The target, a cysteine protease from Legionellaceae: MTFKKITTIALTLFVFLINSSFAEDFNIVGSIEHHLKVAPNKAATNQSNEKVIQLLQIELSNEEKERLANDAKKLLARPDSFLPSEASLFPNKVQLGMNKVPVLDQGHHGTCVTFAVTAALDALIGQGDYVSQVCHLQLGSYLEKQGYGVSGWKGSNTKQVIDQIAQYGIVNTEKQRKKGCGGINYYPSYTAIPESFIEPEQYYSLSELVFGKIASWSTIYRKVETDKLLTEVKQTLNSGDRVVFGVLLPRTDLGTVGAVGKYKTWFDYDTWVLTPEILKDVRNAKTGHVMIITGYDDNAIVFDNKGKKHTGLLTLRNSWSNFAGNYGDFYMSYDYFKLLAHDVKRISPVH

The starting design, an 88-residue minibinder: MDIEVDVDSFDPDDFIVRMSAYNDRGRLGEFTFRYDRDDDFAEVDITFYNTRDVFRIKDLVLDRLREFLRDRLGDDGDDLYDLFRRLV

Predicted starting complex, target first:
């Protein structure tokens, strides 16, 4: 009786998830392997200086490709056309911490959406690395096997991850370690995706609600070239709230996964900036990534790989370990964000 | 456990629609739909209150929103509904 009730509820949820997914402007169709160099952390061998990651594999609609091509042409002709045009009413700099959440490591899986959303929630919960990624993904594997959505192991979108957390709750890392989820007690950073899964009834027995008790969210959407989206991000950060966002990463063959600016890292690149070389190819972008915006600095100065100066940066918490970028943080120029960001969400405490 | 959905308020000048979902125990969710015509910018704020009926509430809210927008805006309401649906 009880098991059959849970099964019926799960089937209803899968129908709604499928309907929601069909409204997206771009398709996440999987994940793509990439190699990147990371900071040497000790006298380890040269093999420890490379990391395998996965990025979201993106298929853009023809409409979006044309928008990117048109905007890139505009930016090539007038590089400052996407920079803020009005005096800011906000402080020039805001930098939130992650409230003792360590820099996480998605390993070699396409799990950036799960990691970004769960880390943003962890920052609100204030218990460090508290929300289990692997338990979320193990439930996702069950849902995918039943024909509902994607698991998140090889790509997802922020809406789907948030909806799953809102519906099913989260499993904390203590219960992950002690009980496991489908027989998995630790996130398999550098081994195969588990063939097991956790069913909704068992997941419910471990889970706790976050949305409606600690967190809420809002979706920010932009259809036209304005400063409005960046203004909303700055306003959110000034309120003490973090932003989870998706971004296209063209030319991942350049620098560090397309980042060609060097702001605070001593050995490689940590900053996504627009260059003519990148702009000429943005319509062909096939990869994306999801990260957390934690701050901004209007006066930050970075130089790209051709020596050109860029001013004004967002601070991003990534999930490629603390050996990538600036001890796990990356940066992005405002024009890069305005051109290439998608799916921007504010995550806020419930009072 | 019937879930009810209301349009709590509508500001046509600034285009803000406020909606709630509730049952006999209280409020389950609140939704605010904003559209800035001048900037073509939309925002949806979503709050849930101690519920696991998230997908059902979203579906009911979207059904009611579509009906409301069509009633107030005719065919233009369908275009705006499609925009908001993507954000929910």
């Amino acid at each position: 009786m009880t098991f059959k009730k849970i099964t019926t509820i799960a089937l209803t949820l899968f129908v709604f998830l499928i309907n929601s997914s069909f409204a997206e402007d771009f398709n996440i169709v999987g994940s793509i392997e990439h190699h990147l160099k990371v900071a040497p952390n000790k006298a380890a061998t040269n093999q420890s200086n490379e990391k395998v990651i996965q990025l979201l594999q993106i298929e853009l609609s023809n409409e979006e490709k044309e928008r990117l091509a048109n905007d890139a042409k505009k930016l090539l002709a007038r590089p400052d056309s996407f920079l803020p045009s009005e005096a800011s009413l906000f402080p020039n700099k805001v930098q939130l911490g992650m409230n003792k959440v360590p820099v996480l490591d998605q390993g070699h899986h396409g799990t950036c959406v799960t990691f970004a959303v769960t880390a943003a929630l962890d920052a609100l919960i204030g218990q460090g690395d508290y929300v289990s990624q692997v338990c979320h993904l193990q439930l996702g594997s069950y849902l995918e096997k039943q024909g509902y959505g994607v698991s998140g192991w090889k790509g997802s979108n922020t809406k789907q991850v948030i909806d799953q957390i809102a519906q099913y709750g989260i499993v904390n890392t203590e219960k992950q370690r002690k009980k496991g989820c489908g027989g998995i007690n630790y996130y398999p950073s550098y081994t195969a995706i588990p063939e097991s899964f956790i069913e909704p009834e068992q997941y419910y027995s471990l889970s706790e609600l976050v949305f409606g008790k600690i967190a809420s969210w809002s979706t920010i959407y932009r259809k036209v070239e304005t400063d409005k989206l960046l203004t909303e991000v700055k306003q959110t950060l000034n309120s003490g709230d973090r932003v989870v966002f998706g971004v296209l990463l063209p030319r991942t063959d350049l620098g560090t996964v397309g980042a060609v600016g060097k702001y605070k890292t001593w050995f490689d690149y940590d900053t996504w900036v627009l260059t003519p070389e990148i702009l000429k190819d943005v319509r062909n972008a096939k990869t994306g990534h999801v990260m957390i915006i934690t701050g901004y600095d209007d006066n930050a100065i970075v130089f790209d790989n051709k020596g050109k100066k860029h001013t004004g940066l967002l601070t991003l918490r990534n999930s490629w370990s603390n050996f990538a970028g600036n001890y796990g943080d990356f940066y992005m120029s405002y024009d890069y964000f305005k051109l290439l960001a998608h799916d921007v969400k504010r995550i806020s405490p419930v009072h | 456990m019937d879930i009810e959905v209301d349009v709590d308020s509508f500001d046509p000048d600034d285009f803000i629609v406020r909606m709630s979902a509730y049952n006999d125990r209280g409020r389950l969710g609140e939704f605010t739909f904003r559209y800035d015509r001048d900037d073509d910018f939309a925002e949806v704020d979503i709050t849930f209150y101690n519920t696991r009926d998230v997908f059902r509430i979203k579906d009911l809210v979207l059904d009611r929103l579509r009906e409301f927008l069509r009633d107030r805006l005719g065919d233009d309401g369908d275009d705006l509904y499609d925009l908001f649906r993507r954000l929910v």

The site centres on a target strand running from S216 to R222, which pairs with the binder's fourth strand through backbone hydrogen bonds. Target helices flank it, presenting K228, L229 and E232 on one side and D163, A166 and Q167 on the other. All structures and binding outcomes here are computer predictions, not measurements.

Each design modifies the incumbent, the best design so far. Replaced residues always belong to the binder, and the partners they touch belong to the target.

Problem 1. In the pairing strand, E43 forms a salt bridge with R346 but lies near the like-charged E232, and I46 pairs with and rests against W217. R86, in the second helix, only grazes the target. What does E43I/I46T/R86I do?

Solution. It is predicted to bind far better and becomes the incumbent. I43 packs against I220 and E232, T46 keeps the W217 contacts, and I86 meets target F22. Trading charge repulsion for nonpolar packing at 43 plausibly helps, though this design cannot apportion the credit.

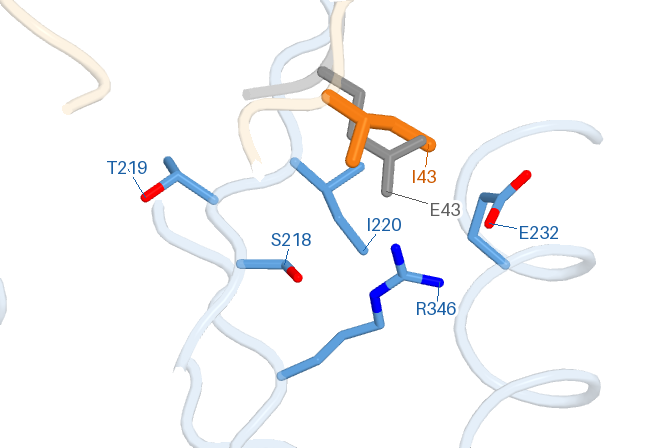
E43I near target I220, E232 and R346, with the old side chain gray, the new one orange and target residues blue. The close-ups each come from a single predicted structure, whose polar contacts are dashed; the discussion ignores those that don't recur across predictions.

Problem 2. D36, in the third strand, forms a salt bridge with K228, I43 touches I220 and E232, and V54, in the first helix, sits against A166 and Q167. How does D36Q/I43T/V54F fare?

Solution. It comes out behind in the prediction. F54 adds contact with D163 and W217, but Q36 offers K228 only a hydrogen bond, T43 loses E232, and binder F48 leaves W217. These losses may outweigh the ring's added reach.

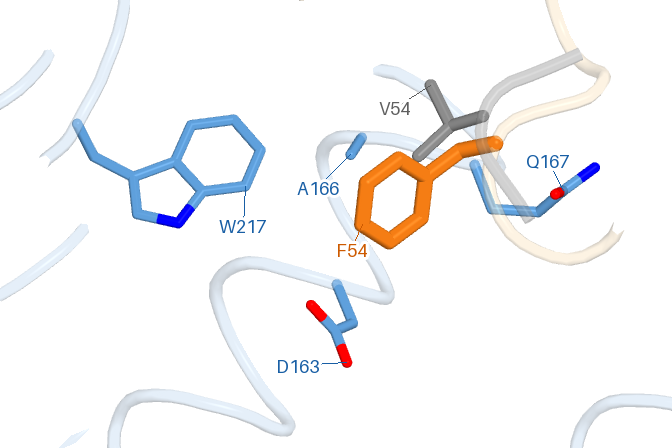
V54F beside target D163, A166, Q167 and W217.

Problem 3. Strand residue F41 nestles among I220, R222, K228, L229 and E232, V44 pairs with T219, and L87, in the second helix, contacts T219 and Y221. What follows from F41D/V44N/L87E?

Solution. The design is predicted to bind far worse, and it cannot be placed reliably on the target. Putting acids at two nonpolar contacts is a likely cause, since charges are costly to remove from water.

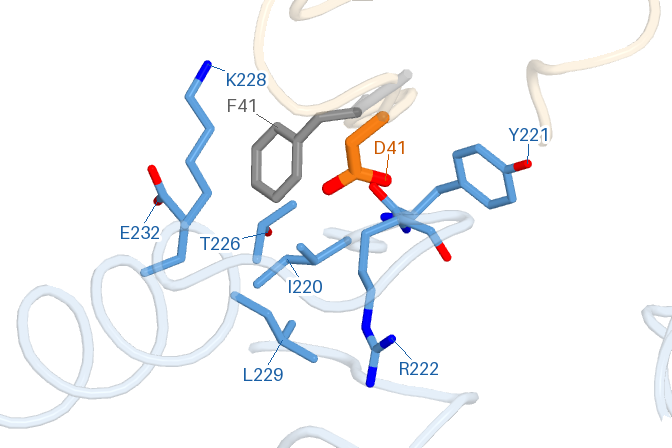
F41D, overlaid on the earlier pose, among target I220, K228, L229 and E232.

Problem 4. D40 and A42 pair with K223 and Y221 respectively. Loop residue R52 lies against Y204 and L209 and hydrogen-bonds to Q167, Y168 and S207. Where does D40L/A42L/R52I land?

Solution. It lands far behind in the prediction. Both leucines keep the backbone pairing, but I52 retains only Q167 and Y204, and the binder shifts. Loss of the arginine's network is a reasonable suspect, although the leucines could contribute.

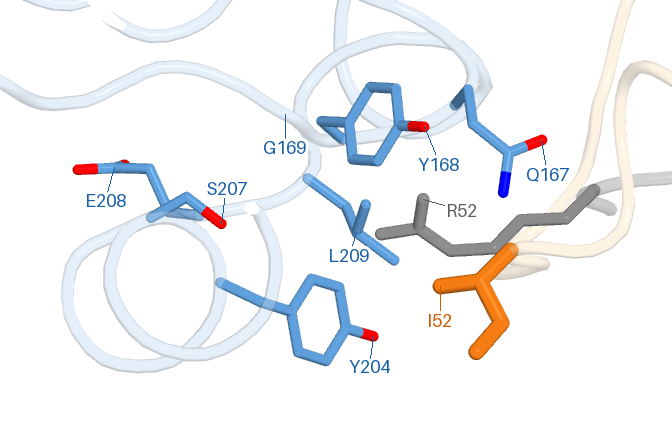
R52I near target Q167, Y168, Y204, S207 and L209.

Problem 5. The small A42 both pairs with and touches Y221. What happens with A42W alone?

Solution. Predicted binding is worse. W42 keeps Y221 and adds K223, while binder V88 loses a backbone hydrogen bond to K159. The bulky ring may disturb the fit elsewhere, but the contacts give no clear explanation.

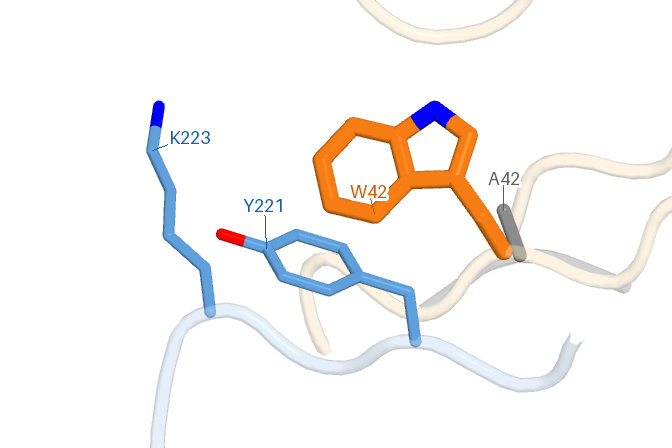
A42W beside target Y221 and K223.

Problem 6. R52 reaches from its loop to Q167, Y168, Y204, S207 and L209. What is the effect of R52E?

Solution. This design is predicted to bind far worse. E52 keeps only the backbone bond to Q167, and the binder moves, shedding strand contacts too. Arginine's length and hydrogen-bond donors, which neither glutamate nor isoleucine supplies, seem to anchor this end.

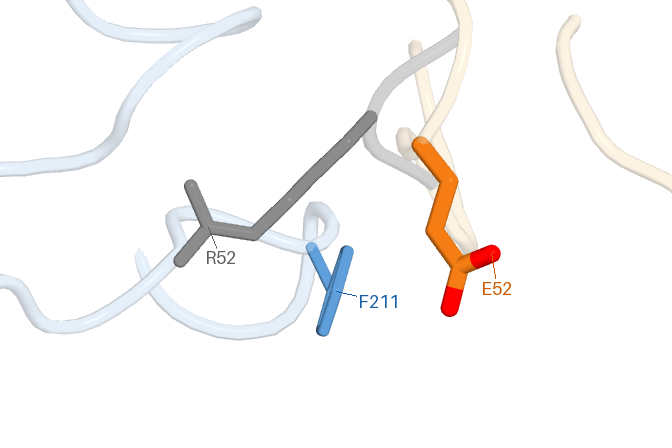
R52E near target F211, with the old binder overlaid on the new pose.

Problem 7. Strand residue D45 bonds to S218 and forms a salt bridge with R346, loop residue D53 brushes Q167, and helical L83 leans on Y221. How does D45S/D53T/L83D compare?

Solution. It comes out far behind in the prediction. S45 merely touches S218, T53 stays peripheral, and D83 exchanges Y221 for a salt bridge with K223. The new bridge apparently cannot repay the lost one and the lost packing.

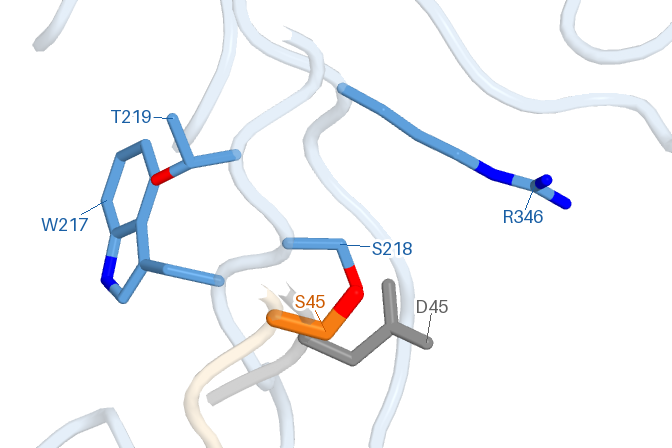
D45S near target S218 and R346.

Problem 8. I43 touches I220 and E232, T46 pairs with W217, and I86 rests on target F22. What does I43E/T46F/I86Q yield?

Solution. The result is predicted to bind far worse. E43 regains both R346 and its unfavorable neighbour E232, F46 has no stable contact, and the binder repositions. Disturbed strand pairing is a plausible cause.

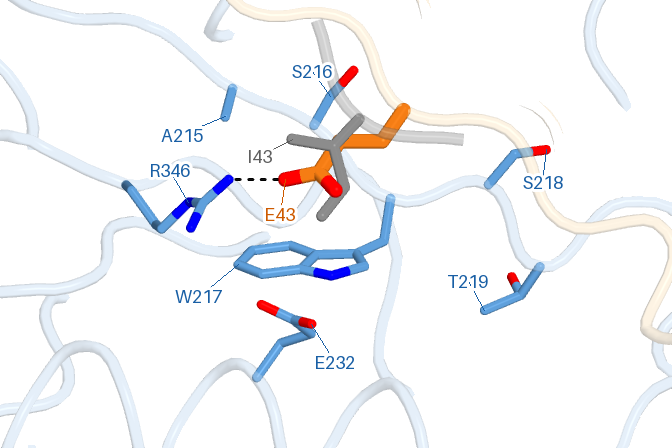
I43E near target S218, E232 and R346.

Problem 9. What if I86Q is made alone, replacing the helical side chain that meets target F22?

Solution. The prediction is about level, and the incumbent stays. Q86 only skims target N19 and K159. Packing on F22 thus looks dispensable, which points to positions 43 and 46 for the previous loss.

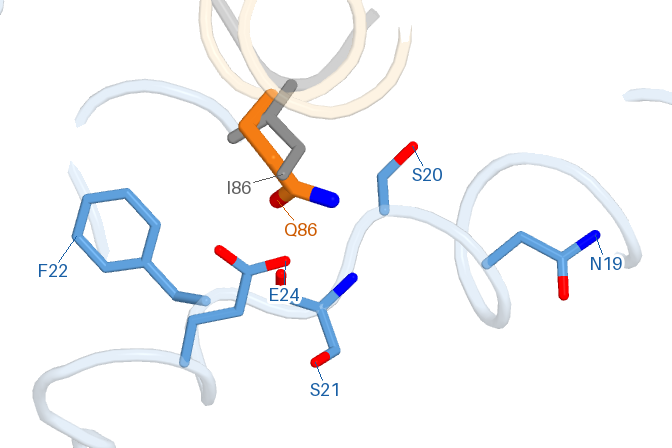
I86Q near target N19, F22 and E24.

Problem 10. I86 still rests on target F22. How does I86R, restoring the starting residue, perform?

Solution. It comes out ahead in the prediction and becomes the incumbent. R86 now forms a salt bridge with target E24, which neither isoleucine nor glutamine can offer. The first design's gain therefore probably came from E43I, I46T or both.

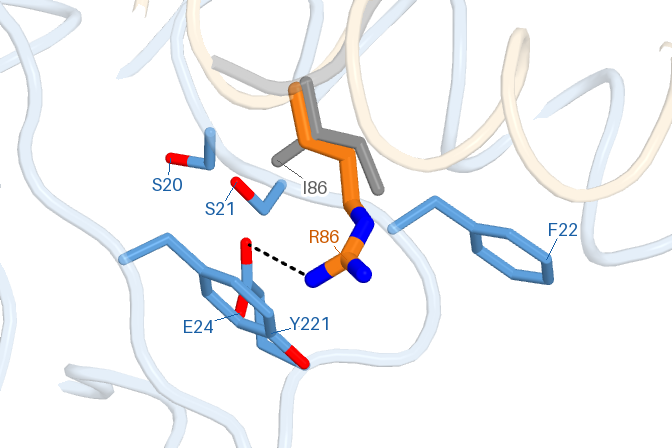
I86R near target F22, E24 and Y221.

Problem 11. I43 sits against I220 and E232. What does I43M do?

Solution. The design is predicted to bind far worse. M43 keeps I220 but loses E232, and binder F41 loses L229. Nonpolar character alone seems insufficient: isoleucine's branched, strand-favoring shape may fit where flexible methionine does not.

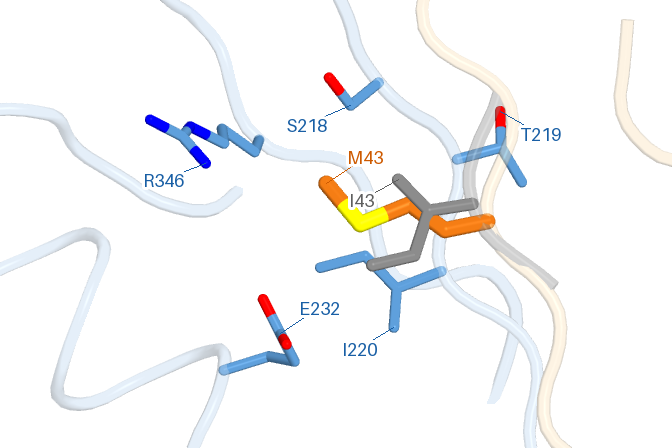
I43M near target I220, E232 and R346.

Problem 12. D45 engages S218 and R346, loop residue N50 makes a backbone bond with G212, and R52 holds its network around S207. What comes of D45S/N50P/R52G?

Solution. It falls behind in the prediction. S45 keeps S218 but not R346, P50 loses the G212 bond, and G52 makes no lasting contact. Proline has no backbone NH and glycine no side chain, so several losses may contribute.

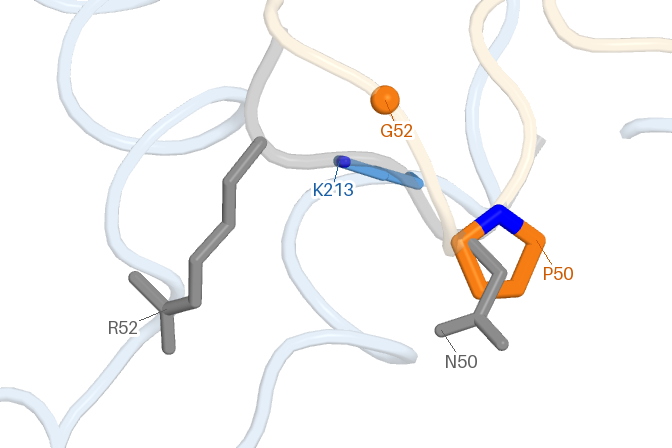
R52G and N50P near target K213, with the old binder overlaid on the new pose.

Problem 13. Loop residue D14 has no steady partner, F41 lies among I220, Y221, R222, K228, L229 and E232, and T46 pairs with W217. How does D14S/F41Y/T46H fare?

Solution. It is predicted to bind worse. S14 remains uninvolved, H46 adds hydrogen bonds to W217, and Y41 bonds to the K228 backbone but loses Y221 and E232. The extra hydrogen bonds perhaps fail to offset poorer packing.

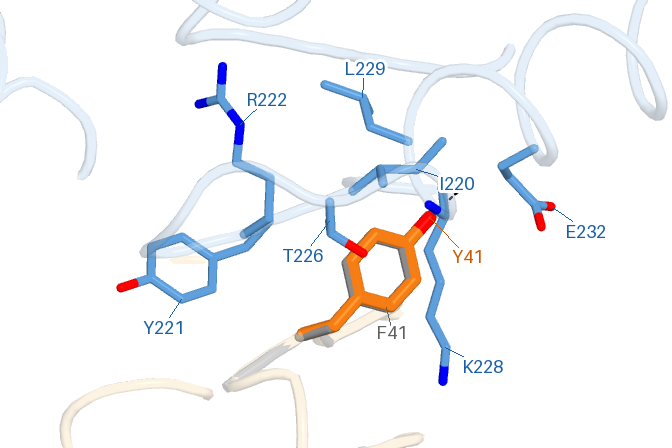
F41Y among target I220, Y221, K228, L229 and E232.

Problem 14. Strand residue F48 lies on W217, K58 in the first helix forms a salt bridge with D163 near the like-charged K159, and L83 touches Y221. What about F48Y/K58A/L83I?

Solution. The prediction puts it far behind. I83 keeps Y221, but Y48 leaves W217 and A58 has no stable partner. Losing the aromatic contact, the salt bridge or both probably outweighs any relief from repulsion.

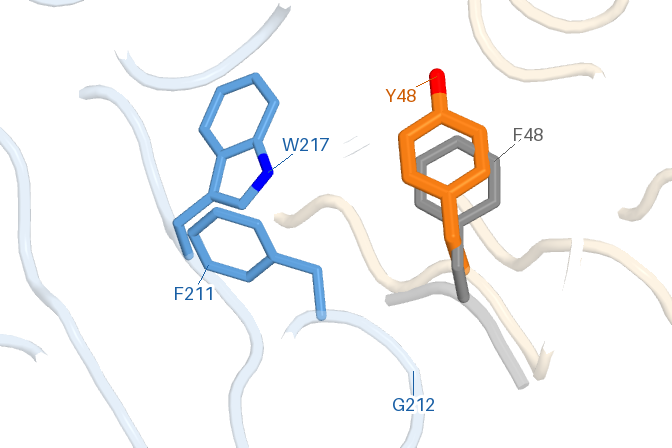
F48Y near target F211, G212 and W217.

Problem 15. Along the strand, I43 contacts I220 and E232, T46 contacts W217, and Y49 contacts V350. Where does I43K/T46Q/Y49M stand?

Solution. Predicted binding is far worse. Q46 keeps W217, M49 loses V350, and the binder shifts. K43 forms a salt bridge with E232 but approaches R346, mirroring glutamate's conflict and suggesting that either charge meets repulsion here.

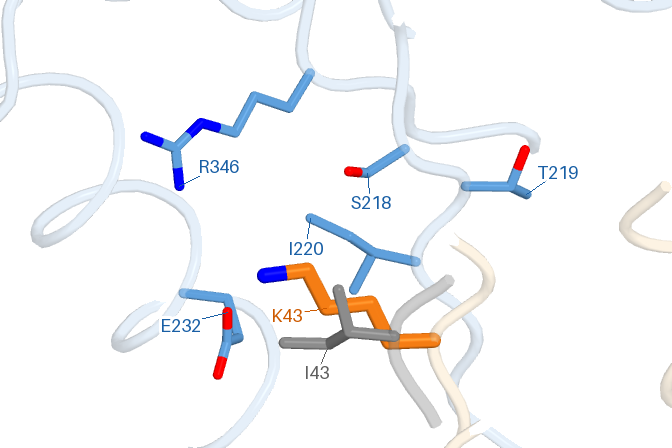
I43K near target I220, E232 and R346.

Problem 16. D40 pairs with K223, F41 spans the target strand at I220 and the helix at L229, and Y49 touches V350. What does D40Q/F41E/Y49S give?

Solution. It comes out far behind in the prediction, with no trustworthy placement. Both designs with an acid at 41 end this way, which implicates loss of the phenyl ring, although neither isolates it.

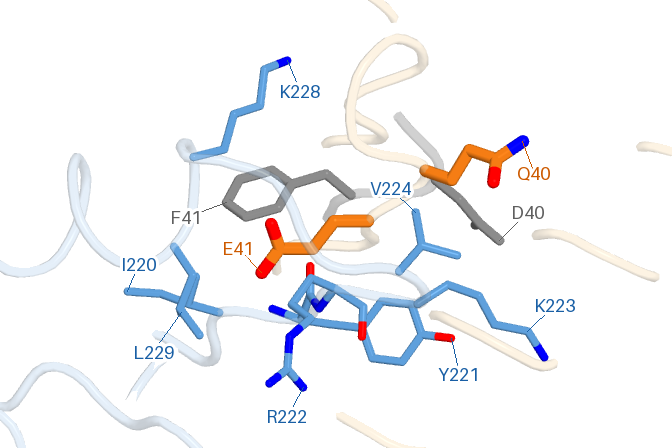
F41E and D40Q, overlaid on the earlier pose, near target I220, K223, K228 and L229.

The best design overall comes from Problem 10. It differs from the start by E43I/I46T and is predicted to bind far better: MDIEVDVDSFDPDDFIVRMSAYNDRGRLGEFTFRYDRDDDFAIVDTTFYNTRDVFRIKDLVLDRLREFLRDRLGDDGDDLYDLFRRLV

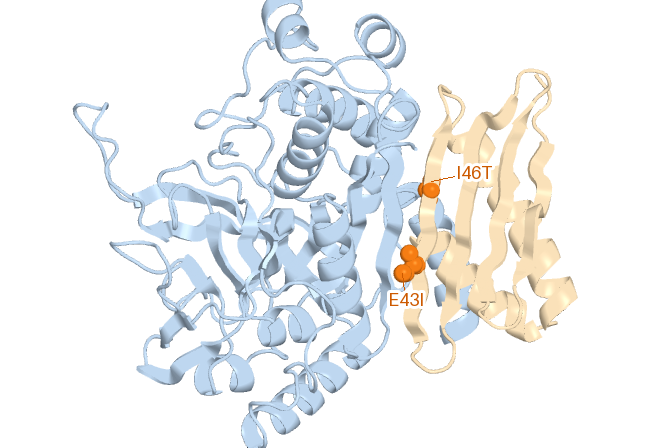
The final complex, with the target pale blue, the binder pale orange and the E43I/I46T side chains as orange spheres.

The predictions favor a binder strand that pairs with the target from W217 to K223, carrying phenylalanine at 41 and isoleucine at 43 against target I220. They prefer small alanine to tryptophan at 42, and favor arginine both at 52, for its hydrogen-bond network, and at 86, for target E24. Binder T46, D45, F48, K58, L83 and L87 also appear worth keeping, though that evidence comes only from combined replacements.

The predictions argue against acids at the packing positions 41, 83 and 87, against either charge or methionine at 43, and against shortening R52. Added bulk or extra hydrogen bonds are not favored when existing contacts are lost in exchange.